# Designing an antibody Fv against a RelE/StbE toxin

A tyrosine stands among arginines in the C-terminal tail of the target, a bacterial type II toxin-antitoxin mRNA interferase toxin of the RelE/StbE family. The binder is an antibody Fv. All structures and binding effects described here are computed predictions, not measurements.

Target sequence: MAYQVRIAKSATREIRSLDPQVKERIKVKLRWLGDNAEKVIHHRLSGLVLNQKEVFRLRVGDWRVFYLLSHENKEIQVLTVIHRSEAYRSLP

Starting design: VH: QVQLQQSGAELSKPGASVKMSCKASGYTFTDDNMHWIKQRPGQGLEWIGYIEPYDGFTEYNQNFKDKATLTADKSSSTAYMELSSLTSEDSAVYYCARLNSVLDYWGQGTTLTVSS VL: DIQLTQSPSSLAVSAGDNVTMSCKSSQSLLGRLVKEDLLAWYQQKPGQSPKLLIYWASTRHSGVPDRFTGSGSGTDFTLTISRVQVEDLAIYYCHQGRGLPTFGGGTKLEIK

The two are predicted to dock like this:
Amino acid sequence: MAYQVRIAKSATREIRSLDPQVKERIKVKLRWLGDNAEKVIHHRLSGLVLNQKEVFRLRVGDWRVFYLLSHENKEIQVLTVIHRSEAYRSLP
Amino acid sequence: QVQLQQSGAELSKPGASVKMSCKASGYTFTDDNMHWIKQRPGQGLEWIGYIEPYDGFTEYNQNFKDKATLTADKSSSTAYMELSSLTSEDSAVYYCARLNSVLDYWGQGTTLTVSS
Amino acid sequence: DIQLTQSPSSLAVSAGDNVTMSCKSSQSLLGRLVKEDLLAWYQQKPGQSPKLLIYWASTRHSGVPDRFTGSGSGTDFTLTISRVQVEDLAIYYCHQGRGLPTFGGGTKLEIK
């Protein structure tokens, strides 16, 4: 069962500014995430809760996509897209 | 339960190199970054760098770029740090620590003593 | 780089006292994704590795007694230990995760 993928304004701007090949890979991977959200094991970030929802991470090449997940609403909200060098220095 | 088990104390001579290890258990080794921290006797904590075990990506504190080399072996869930061209300034306890939102689990430390 | 300045460098108190210590940052620690200050406090007892006490300036890590309280925002942060116990003898470090990781210089707590 497919989940609705919503992209926050800031994440939309971040994705728009990427190299076209990277942008397409992220869009394909997000579609895959939405289509498979019920079955995939999501990587949860320990201790990180935003708006009472746990924050999760998806790897796409050198990029990291951070998102909220609601099984109740069948919804994924993409919060930000960050280059790996920025994402893993410390908490994003 | 998450554990980081570091290798034993090292006694080295100036100019040599040393490689120490940090074996992880209790979580998926490739999911989280591994950080390394230096503490000289009676001194504070100094960040060295990290490795992402998933594909070996590293980033270093500029002060350690020519001193430390970080590697990881996925098959043994072990991170490594090699220190080269040792001097007495390298005598310290070295910690590994896992980053998952925060540095939540630390190894017990490896003591390095560099003496002639 | 983001500098963290801790004060005092050391203090000695009697068991049962309340103590406070300060950590000041050279720039804001407010997170990009999470609207929390990315400041953590660590306790290092003699001969031991650091142990996480507080993250996001004020959130206690699991298992940490409630006599440890983190507070502050922006650039000014405080760790308070109520009714200090002998086992609290340690060096306390602040740590920031907003930029390249850095630690404060530490505050040594001694019990008379």
């Amino acid at each position: 069962m497919a989940y609705q993928v919503r992209i926050a304004k800031s994440a939309t701007r971040e994705i728009r500014s990427l190299d076209p090949q990277v942008k397409e890979r992220i869009k394909v991977k997000l579609r895959w995430l939405g289509d498979n959200a019920e079955k995939v094991i999501h990587h949860r970030l320990s201790g990180l809760v935003l708006n009472q929802k746990e924050v999760f991470r998806l790897r796409v090449g050198d990029w990291r996509v951070f998102y909220l997940l609601s099984h109740e609403n069948k919804e994924i909200q993409v919060l930000t897209v960050i280059h790996r060098s920025e994402a893993y220095r410390s908490l994003p | 339960q998450v554990q980081l088990q570091q290798s034993g104390a090292e006694l080295s001579k100036p100019g040599a190199s040393v490689k120490m290890s940090c074996k992880a258990s209790g979580y998926t080794f490739t999911d989280d970054n591994m950080h390394w921290i230096k503490q000289r006797p009676g001194q504070g904590l100094e960040w060295i760098g990290y490795i992402e075990p998933y594909d070996g990506f590293t980033e270093y504190n500029q002060n350690f770029k020519d001193k430390a080399t970080l590697t990881a072996d996925k098959s043994s869930s072990t991170a490594y740090m090699e220190l080269s061209s040792l001097t007495s300034e390298d005598s310290a306890v070295y910690y590994c620590a896992r980053l998952n939102s925060v540095l939540d689990y630390w190894g017990q430390g490896t003591t390095l003593t560099v003496s002639s | 780089d983001i500098q963290l300045t801790q004060s005092p460098s050391s203090l000695a108190v009697s068991a049962g006292d309340n103590v406070t210590m300060s950590c000041k940052s050279s720039q804001s620690l407010l997170g990009r994704l999470v609207k929390e200050d990315l400041l953590a406090w660590y306790q290092q007892k003699p001969g031991q590795s650091p142990k996480l006490l507080i993250y996001w300036a004020s959130t206690r890590h699991s298992g940490v007694p409630d006599r440890f309280t983190g507070s502050g925002s922006g650039t000014d942060f405080t760790l308070t230990i109520s009714r200090v116990q002998v086992e609290d003898l340690a060096i306390y470090y602040c740590h920031q995760g907003r930029g390249l990781p850095t630690f404060g210089g530490g505050t040594k707590l001694e019990i008379k």

Heavy- and light-chain residues carry the prefixes H: and L:, target residues have none, and numbering is sequential along each chain. Initially, that tyrosine, Tyr88, lies against H:Tyr50. Acidic CDR-H2 residues pair with Arg59, Arg64, Arg84 and Arg89, CDR-H3 hydrogen-bonds to Ser46, and CDR-L1 covers a patch around Leu48 and Leu79. Each candidate is made from, and compared with, the best design so far, called the reference.

1. What does H:E52F/H:Y54N/L:P101F do? Predicted affinity falls sharply. In the reference, H:Glu52 forms salt bridges with Arg59, Arg64 and Arg84, H:Tyr54 rests against Arg59, and L:Pro101 grazes Arg89. The candidate cannot be placed reliably. Removing an acid from the arginine cluster is a plausible cause, though the mutations are not separated.

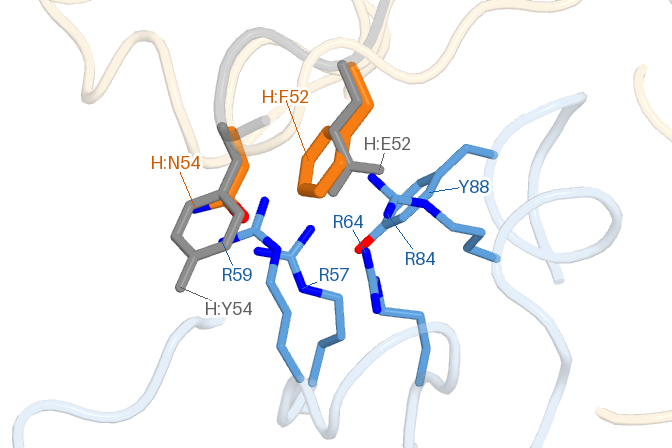
H:E52F/H:Y54N overlaid on the reference pose near Arg59, Arg64 and Arg84, with old side chains gray, new ones orange and target residues blue. Only one of the repeated predictions is pictured each time, with dashes for its possible hydrogen bonds; the text counts only contacts that most of the models share.

2. How does H:D55S/H:S101A/L:R32T fare? It underperforms badly in silico, and its pose is uncertain. The mutations remove the side chains that form a salt bridge with Arg84 (H:Asp55), hydrogen-bond to the Ser46 backbone (H:Ser101) and brush Glu86 and Pro92 (L:Arg32). Any of these losses could contribute.

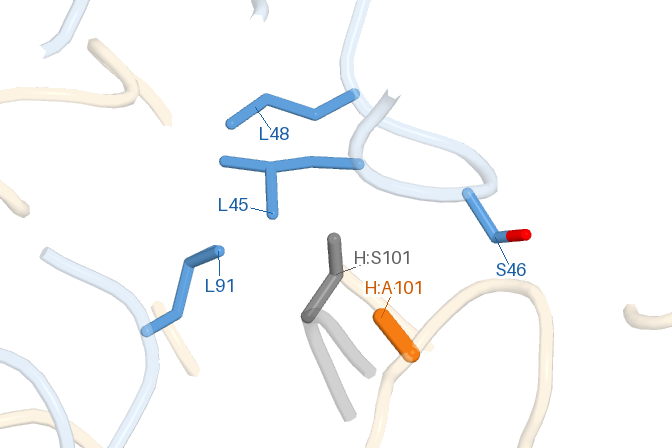
H:S101A overlaid on the reference pose near Ser46, Leu48 and Leu91.

3. What follows from L:L100K? Predicted affinity rises, and this candidate becomes the reference. The CDR-L3 leucine lay against Arg89, whereas the lysine lies against Tyr88, whose ring may suit its long, positively charged side chain. Elsewhere, H:Asp31 gains a hydrogen bond to His43 and H:Tyr50 to the Arg84 backbone, while L:Val34 reaches Leu91 and L:Trp56 leaves Gly47.

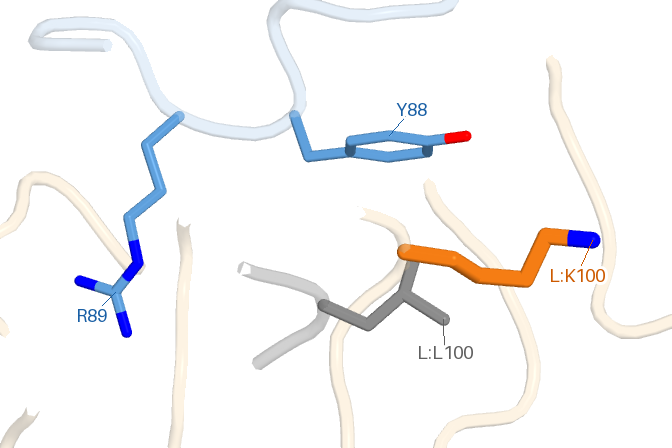
L:L100K beside Tyr88 and Arg89.

4. How does H:L103D in CDR-H3 compare? The modelled interface improves, and the mutation is carried forward. The leucine sat against Ser46 and Gly47, but the aspartate has no lasting target contact, so its own contacts do not explain the gain. H:Ser101 acquires a hydrogen bond to the Leu91 backbone, suggesting that the loop settles differently against the tail.

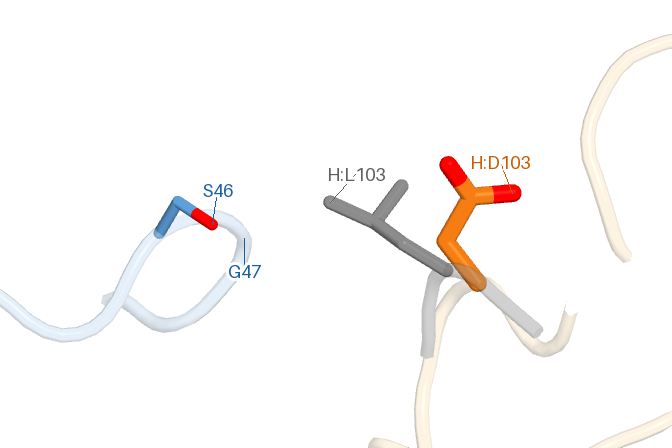
H:L103D with Ser46 and Gly47.

5. What is the effect of H:F57Y/H:S101Q/L:G97Q? It is predicted to diminish binding, so the reference stays. H:Tyr57 retains the packing against Arg84, H:Gln101 keeps the Leu91 backbone bond and meets Ser90, and L:Gln97, like the glycine, only skims the tail. Despite some gains elsewhere, hydrogen bonds vanish from H:Asp32 to Ser90 and from H:Asn33 and H:His35 to the Tyr88 backbone. The added bulk may shift the tail.

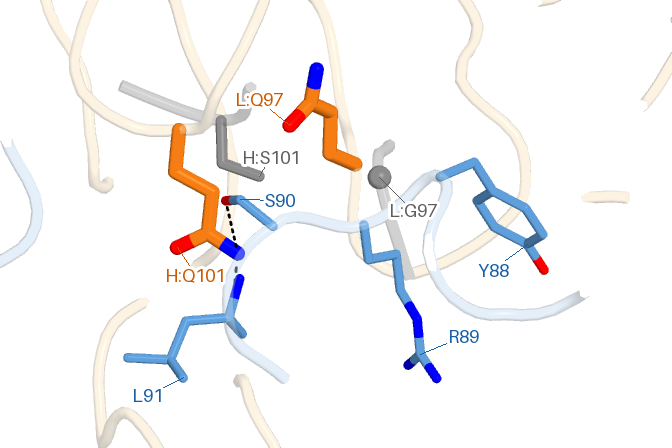
H:S101Q/L:G97Q near Tyr88, Arg89, Ser90 and Leu91.

6. What happens with H:N100G? Predicted affinity is about unchanged, and the mutation is not kept. The asparagine made only glancing contact with Ser46 and the tail, while the glycine backbone hydrogen-bonds to Arg89. That gain may be offset as H:His35 stops packing against Tyr88 and both H:Ser101 and H:Val102 lose contacts with Leu91.

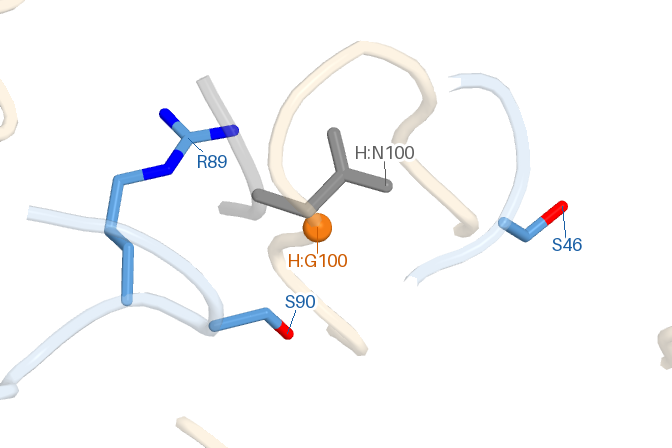
H:N100G beside Ser46, Arg89 and Ser90.

7. Where does H:N33D/H:N100D/L:R98G lead? The modelled interface deteriorates severely, leaving no dependable pose. H:Asn33 hydrogen-bonded to the Tyr88 backbone, while H:Asn100 and L:Arg98 were marginal contacts. Aspartate lacks asparagine's amide donor, which could matter at H:33, but the cause cannot be assigned to one mutation.

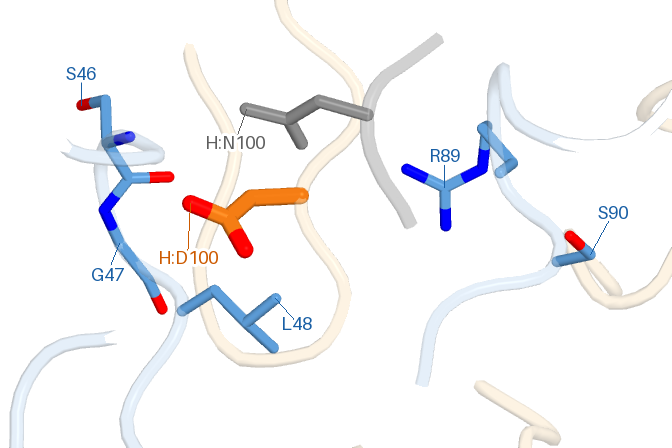
H:N100D near Ser46, Gly47, Arg89 and Ser90.

8. How does H:E52D/H:Y54D/H:D55N in CDR-H2 perform? Predicted affinity falls steeply, and no trustworthy pose emerges. In the reference, H:Glu52 pairs with Arg64 and Arg84, H:Asp55 pairs with Arg84, and H:Tyr54 leans on Arg59. The loop's net charge is preserved, so the reach and placement of its acids, or the lost ring, probably matter.

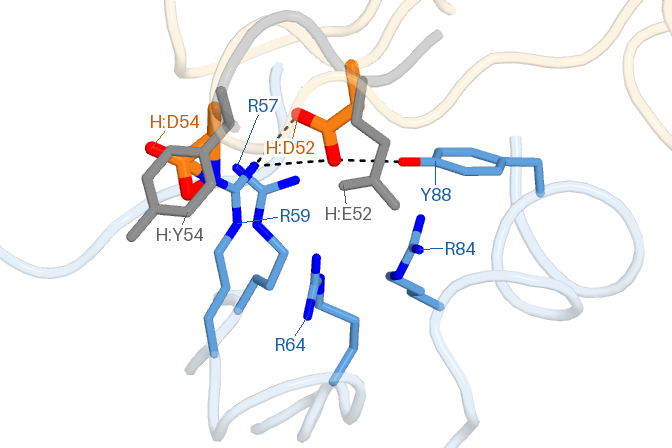
H:E52D/H:Y54D among Arg57, Arg59, Arg64 and Arg84.

9. What does H:D55W do? It is predicted to diminish binding greatly. Tryptophan cannot reproduce the aspartate's salt bridge with Arg84, and it needs much more room. With no reliable pose for the candidate, lost charge and added bulk both remain plausible explanations.

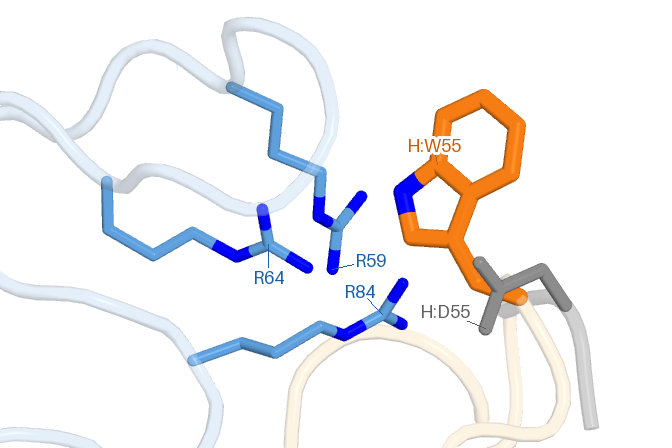
H:D55W overlaid on the reference pose near Arg59, Arg64 and Arg84.

10. What comes of H:Y54H/H:N100G/H:S101P? It outperforms the reference in silico and replaces it. H:His54 stays against Arg59, the H:Gly100 backbone bonds to Arg89, and H:Pro101 packs against Leu91 in place of serine's hydrogen bond. L:Tyr42 gains a bond to Arg89, the H:Asp31 backbone bonds to Arg59 and L:Arg32 meets Pro92, although CDR-H1 loses some tail contacts. Glycine alone was neutral, so the benefit presumably involves the proline, the histidine or the combination. A glycine-proline turn may fit the tail well.

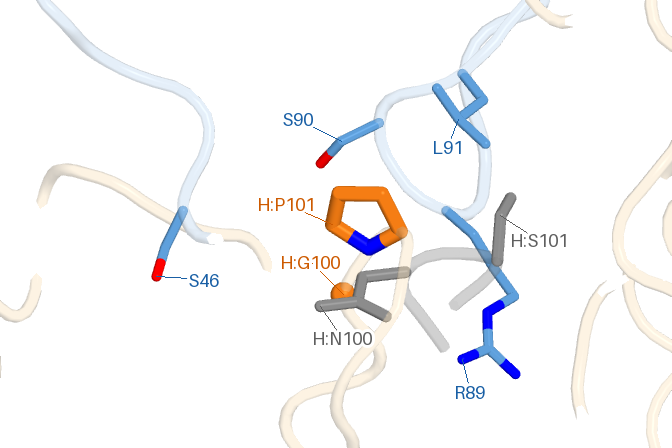
H:N100G/H:S101P with Ser46, Arg89, Ser90 and Leu91.

11. How does L:G97K fare? Predicted affinity falls. The glycine lay at the fringe of Arg89, and the lysine likewise only brushes the tail. New contacts appear elsewhere, but H:Leu99 and H:Gly100 lose theirs with Arg89, and L:Leu33 leaves Phe66. Together with candidate 5, this suggests that a long side chain here disturbs the tail's seating.

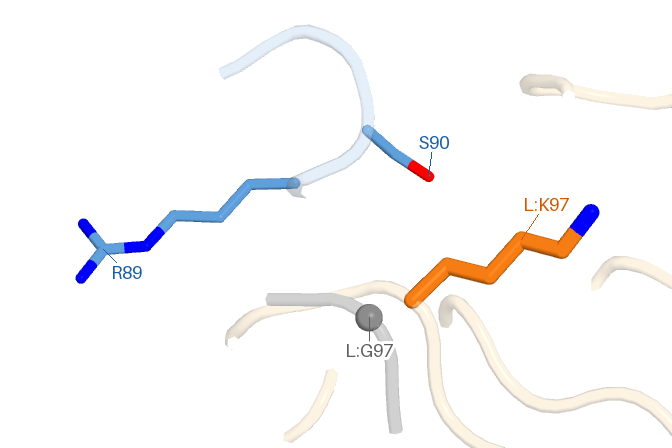
L:G97K beside Arg89 and Ser90.

12. What is the result of H:Y50N/L:R32K/L:L33I? The modelled interface holds about level, and the reference stays. H:Asn50 gives up most of the contact with Tyr88. L:Lys32 forms a salt bridge with Glu14 instead of Glu86 while still holding Pro92, and L:Ile33 keeps leucine's contacts except Leu50. These positions seem tolerant, although opposing effects could be cancelling.

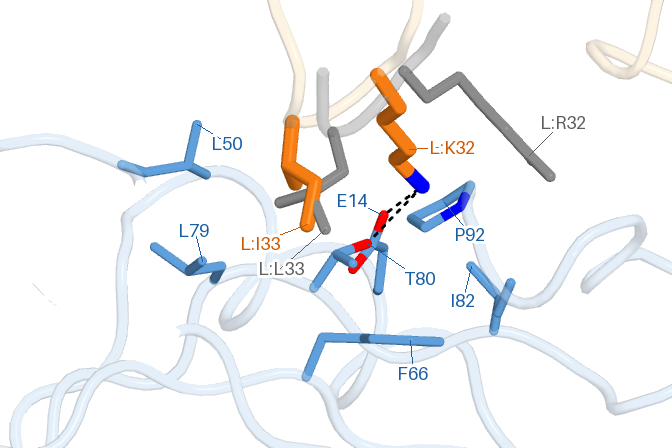
L:R32K/L:L33I near Glu14, Leu50, Phe66, Leu79 and Pro92.

13. What does H:D55S do by itself? Predicted affinity falls sharply. Serine still hydrogen-bonds to Arg84, but the salt bridge is gone. H:Tyr50 gains a bond to the Arg84 backbone, and H:Asp31 loses its backbone bond to Arg59. Since both small serine and bulky tryptophan are costly, the negative charge is probably what this position needs. That may also account for candidate 2.

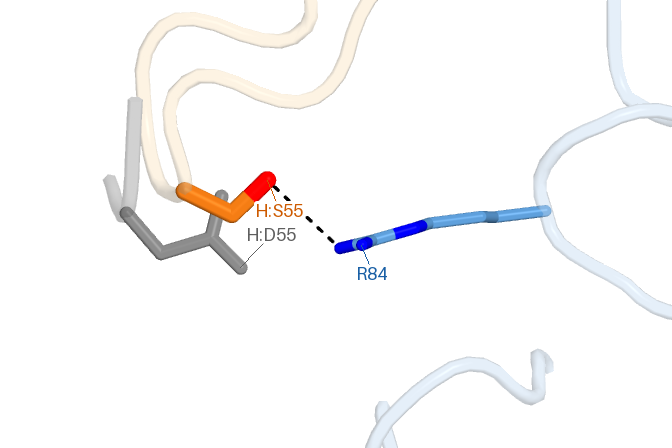
H:D55S beside Arg84.

14. How does H:H54E/L:K100L/L:P101G compare? It underperforms by a wide margin in silico. H:Glu54 lies against Arg59 as histidine did, without forming a salt bridge. L:Lys100 and L:Pro101 both pressed against Tyr88, which their replacements hardly reach. H:His35 and L:His95 gain packing there, but H:Glu59 loses it, and H:Pro101 leaves Leu91. A disrupted Tyr88 pocket would fit candidate 3, though no mutation is isolated here.

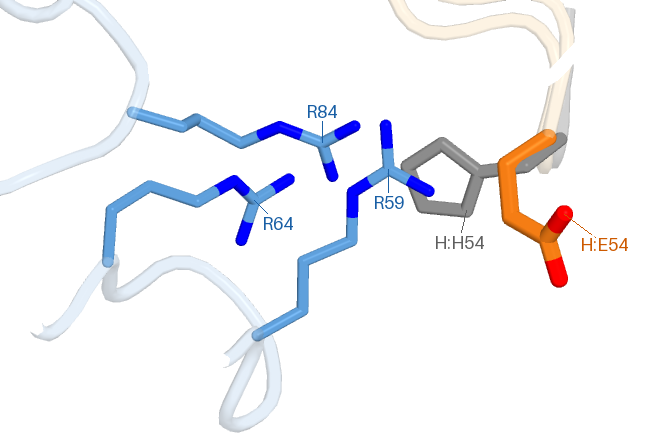
H:H54E with Arg59, Arg64 and Arg84.

15. What follows from H:D104E? Predicted affinity stays about the same, and the mutation is not adopted. Glutamate preserves the aspartate's salt bridge with Arg89, so this CDR-H3 position appears to accept either length. Added hydrogen bonds from H:Tyr50 to the Arg84 backbone and from H:Asp103 to Ser46 bring no clear benefit.

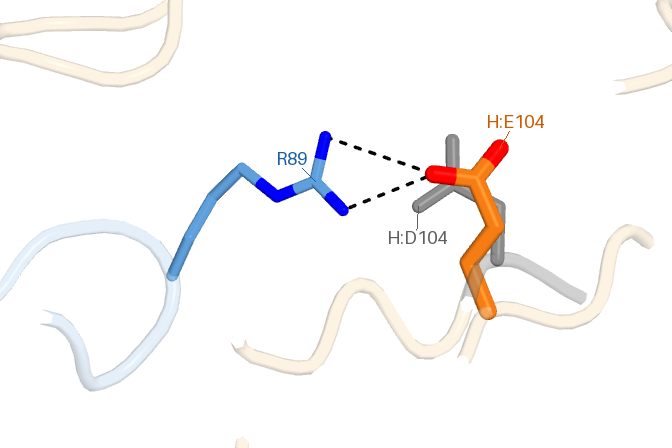
H:D104E beside Arg89.

The best design overall is candidate 10, which carries H:Y54H/H:N100G/H:S101P/H:L103D/L:L100K. It far outperforms the starting design in silico, and its interface is modelled with confidence.

Final design: VH: QVQLQQSGAELSKPGASVKMSCKASGYTFTDDNMHWIKQRPGQGLEWIGYIEPHDGFTEYNQNFKDKATLTADKSSSTAYMELSSLTSEDSAVYYCARLGPVDDYWGQGTTLTVSS VL: DIQLTQSPSSLAVSAGDNVTMSCKSSQSLLGRLVKEDLLAWYQQKPGQSPKLLIYWASTRHSGVPDRFTGSGSGTDFTLTISRVQVEDLAIYYCHQGRGKPTFGGGTKLEIK

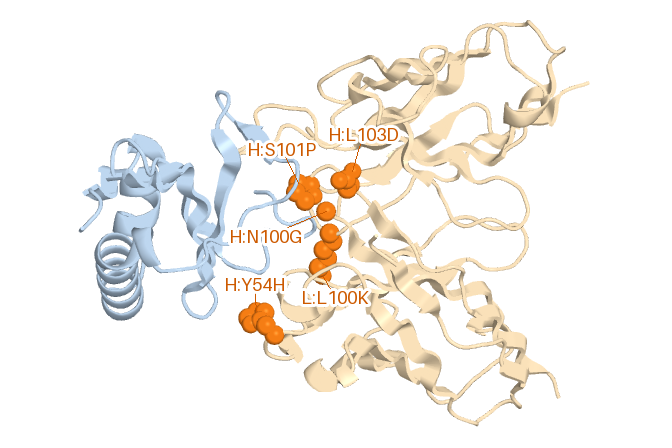
The final complex, with the target pale blue, the binder pale orange and side chains that differ from the start as orange spheres.

Against this target, the predictions favor well-placed acids facing the arginines. The evidence is clearest for H:Asp55 at Arg84. H:Glu52 pairs with Arg64 and Arg84, and either acid at H:104 serves Arg89. Tyrosine or histidine at H:54 can lie against Arg59.

They also favor a close fit around the tail: lysine at L:100 and proline at L:101 against Tyr88, glycine and proline at H:100 and H:101 beside Arg89 and Leu91, and, apparently indirectly, aspartate over leucine at H:103. Aliphatic side chains at L:33 and L:34 cover the patch formed by Leu48, Phe66 and Leu79. The predictions argue against neutral replacements at H:55, long side chains at L:97, and combinations that rearrange the CDR-H2 acids or strip packing from Tyr88.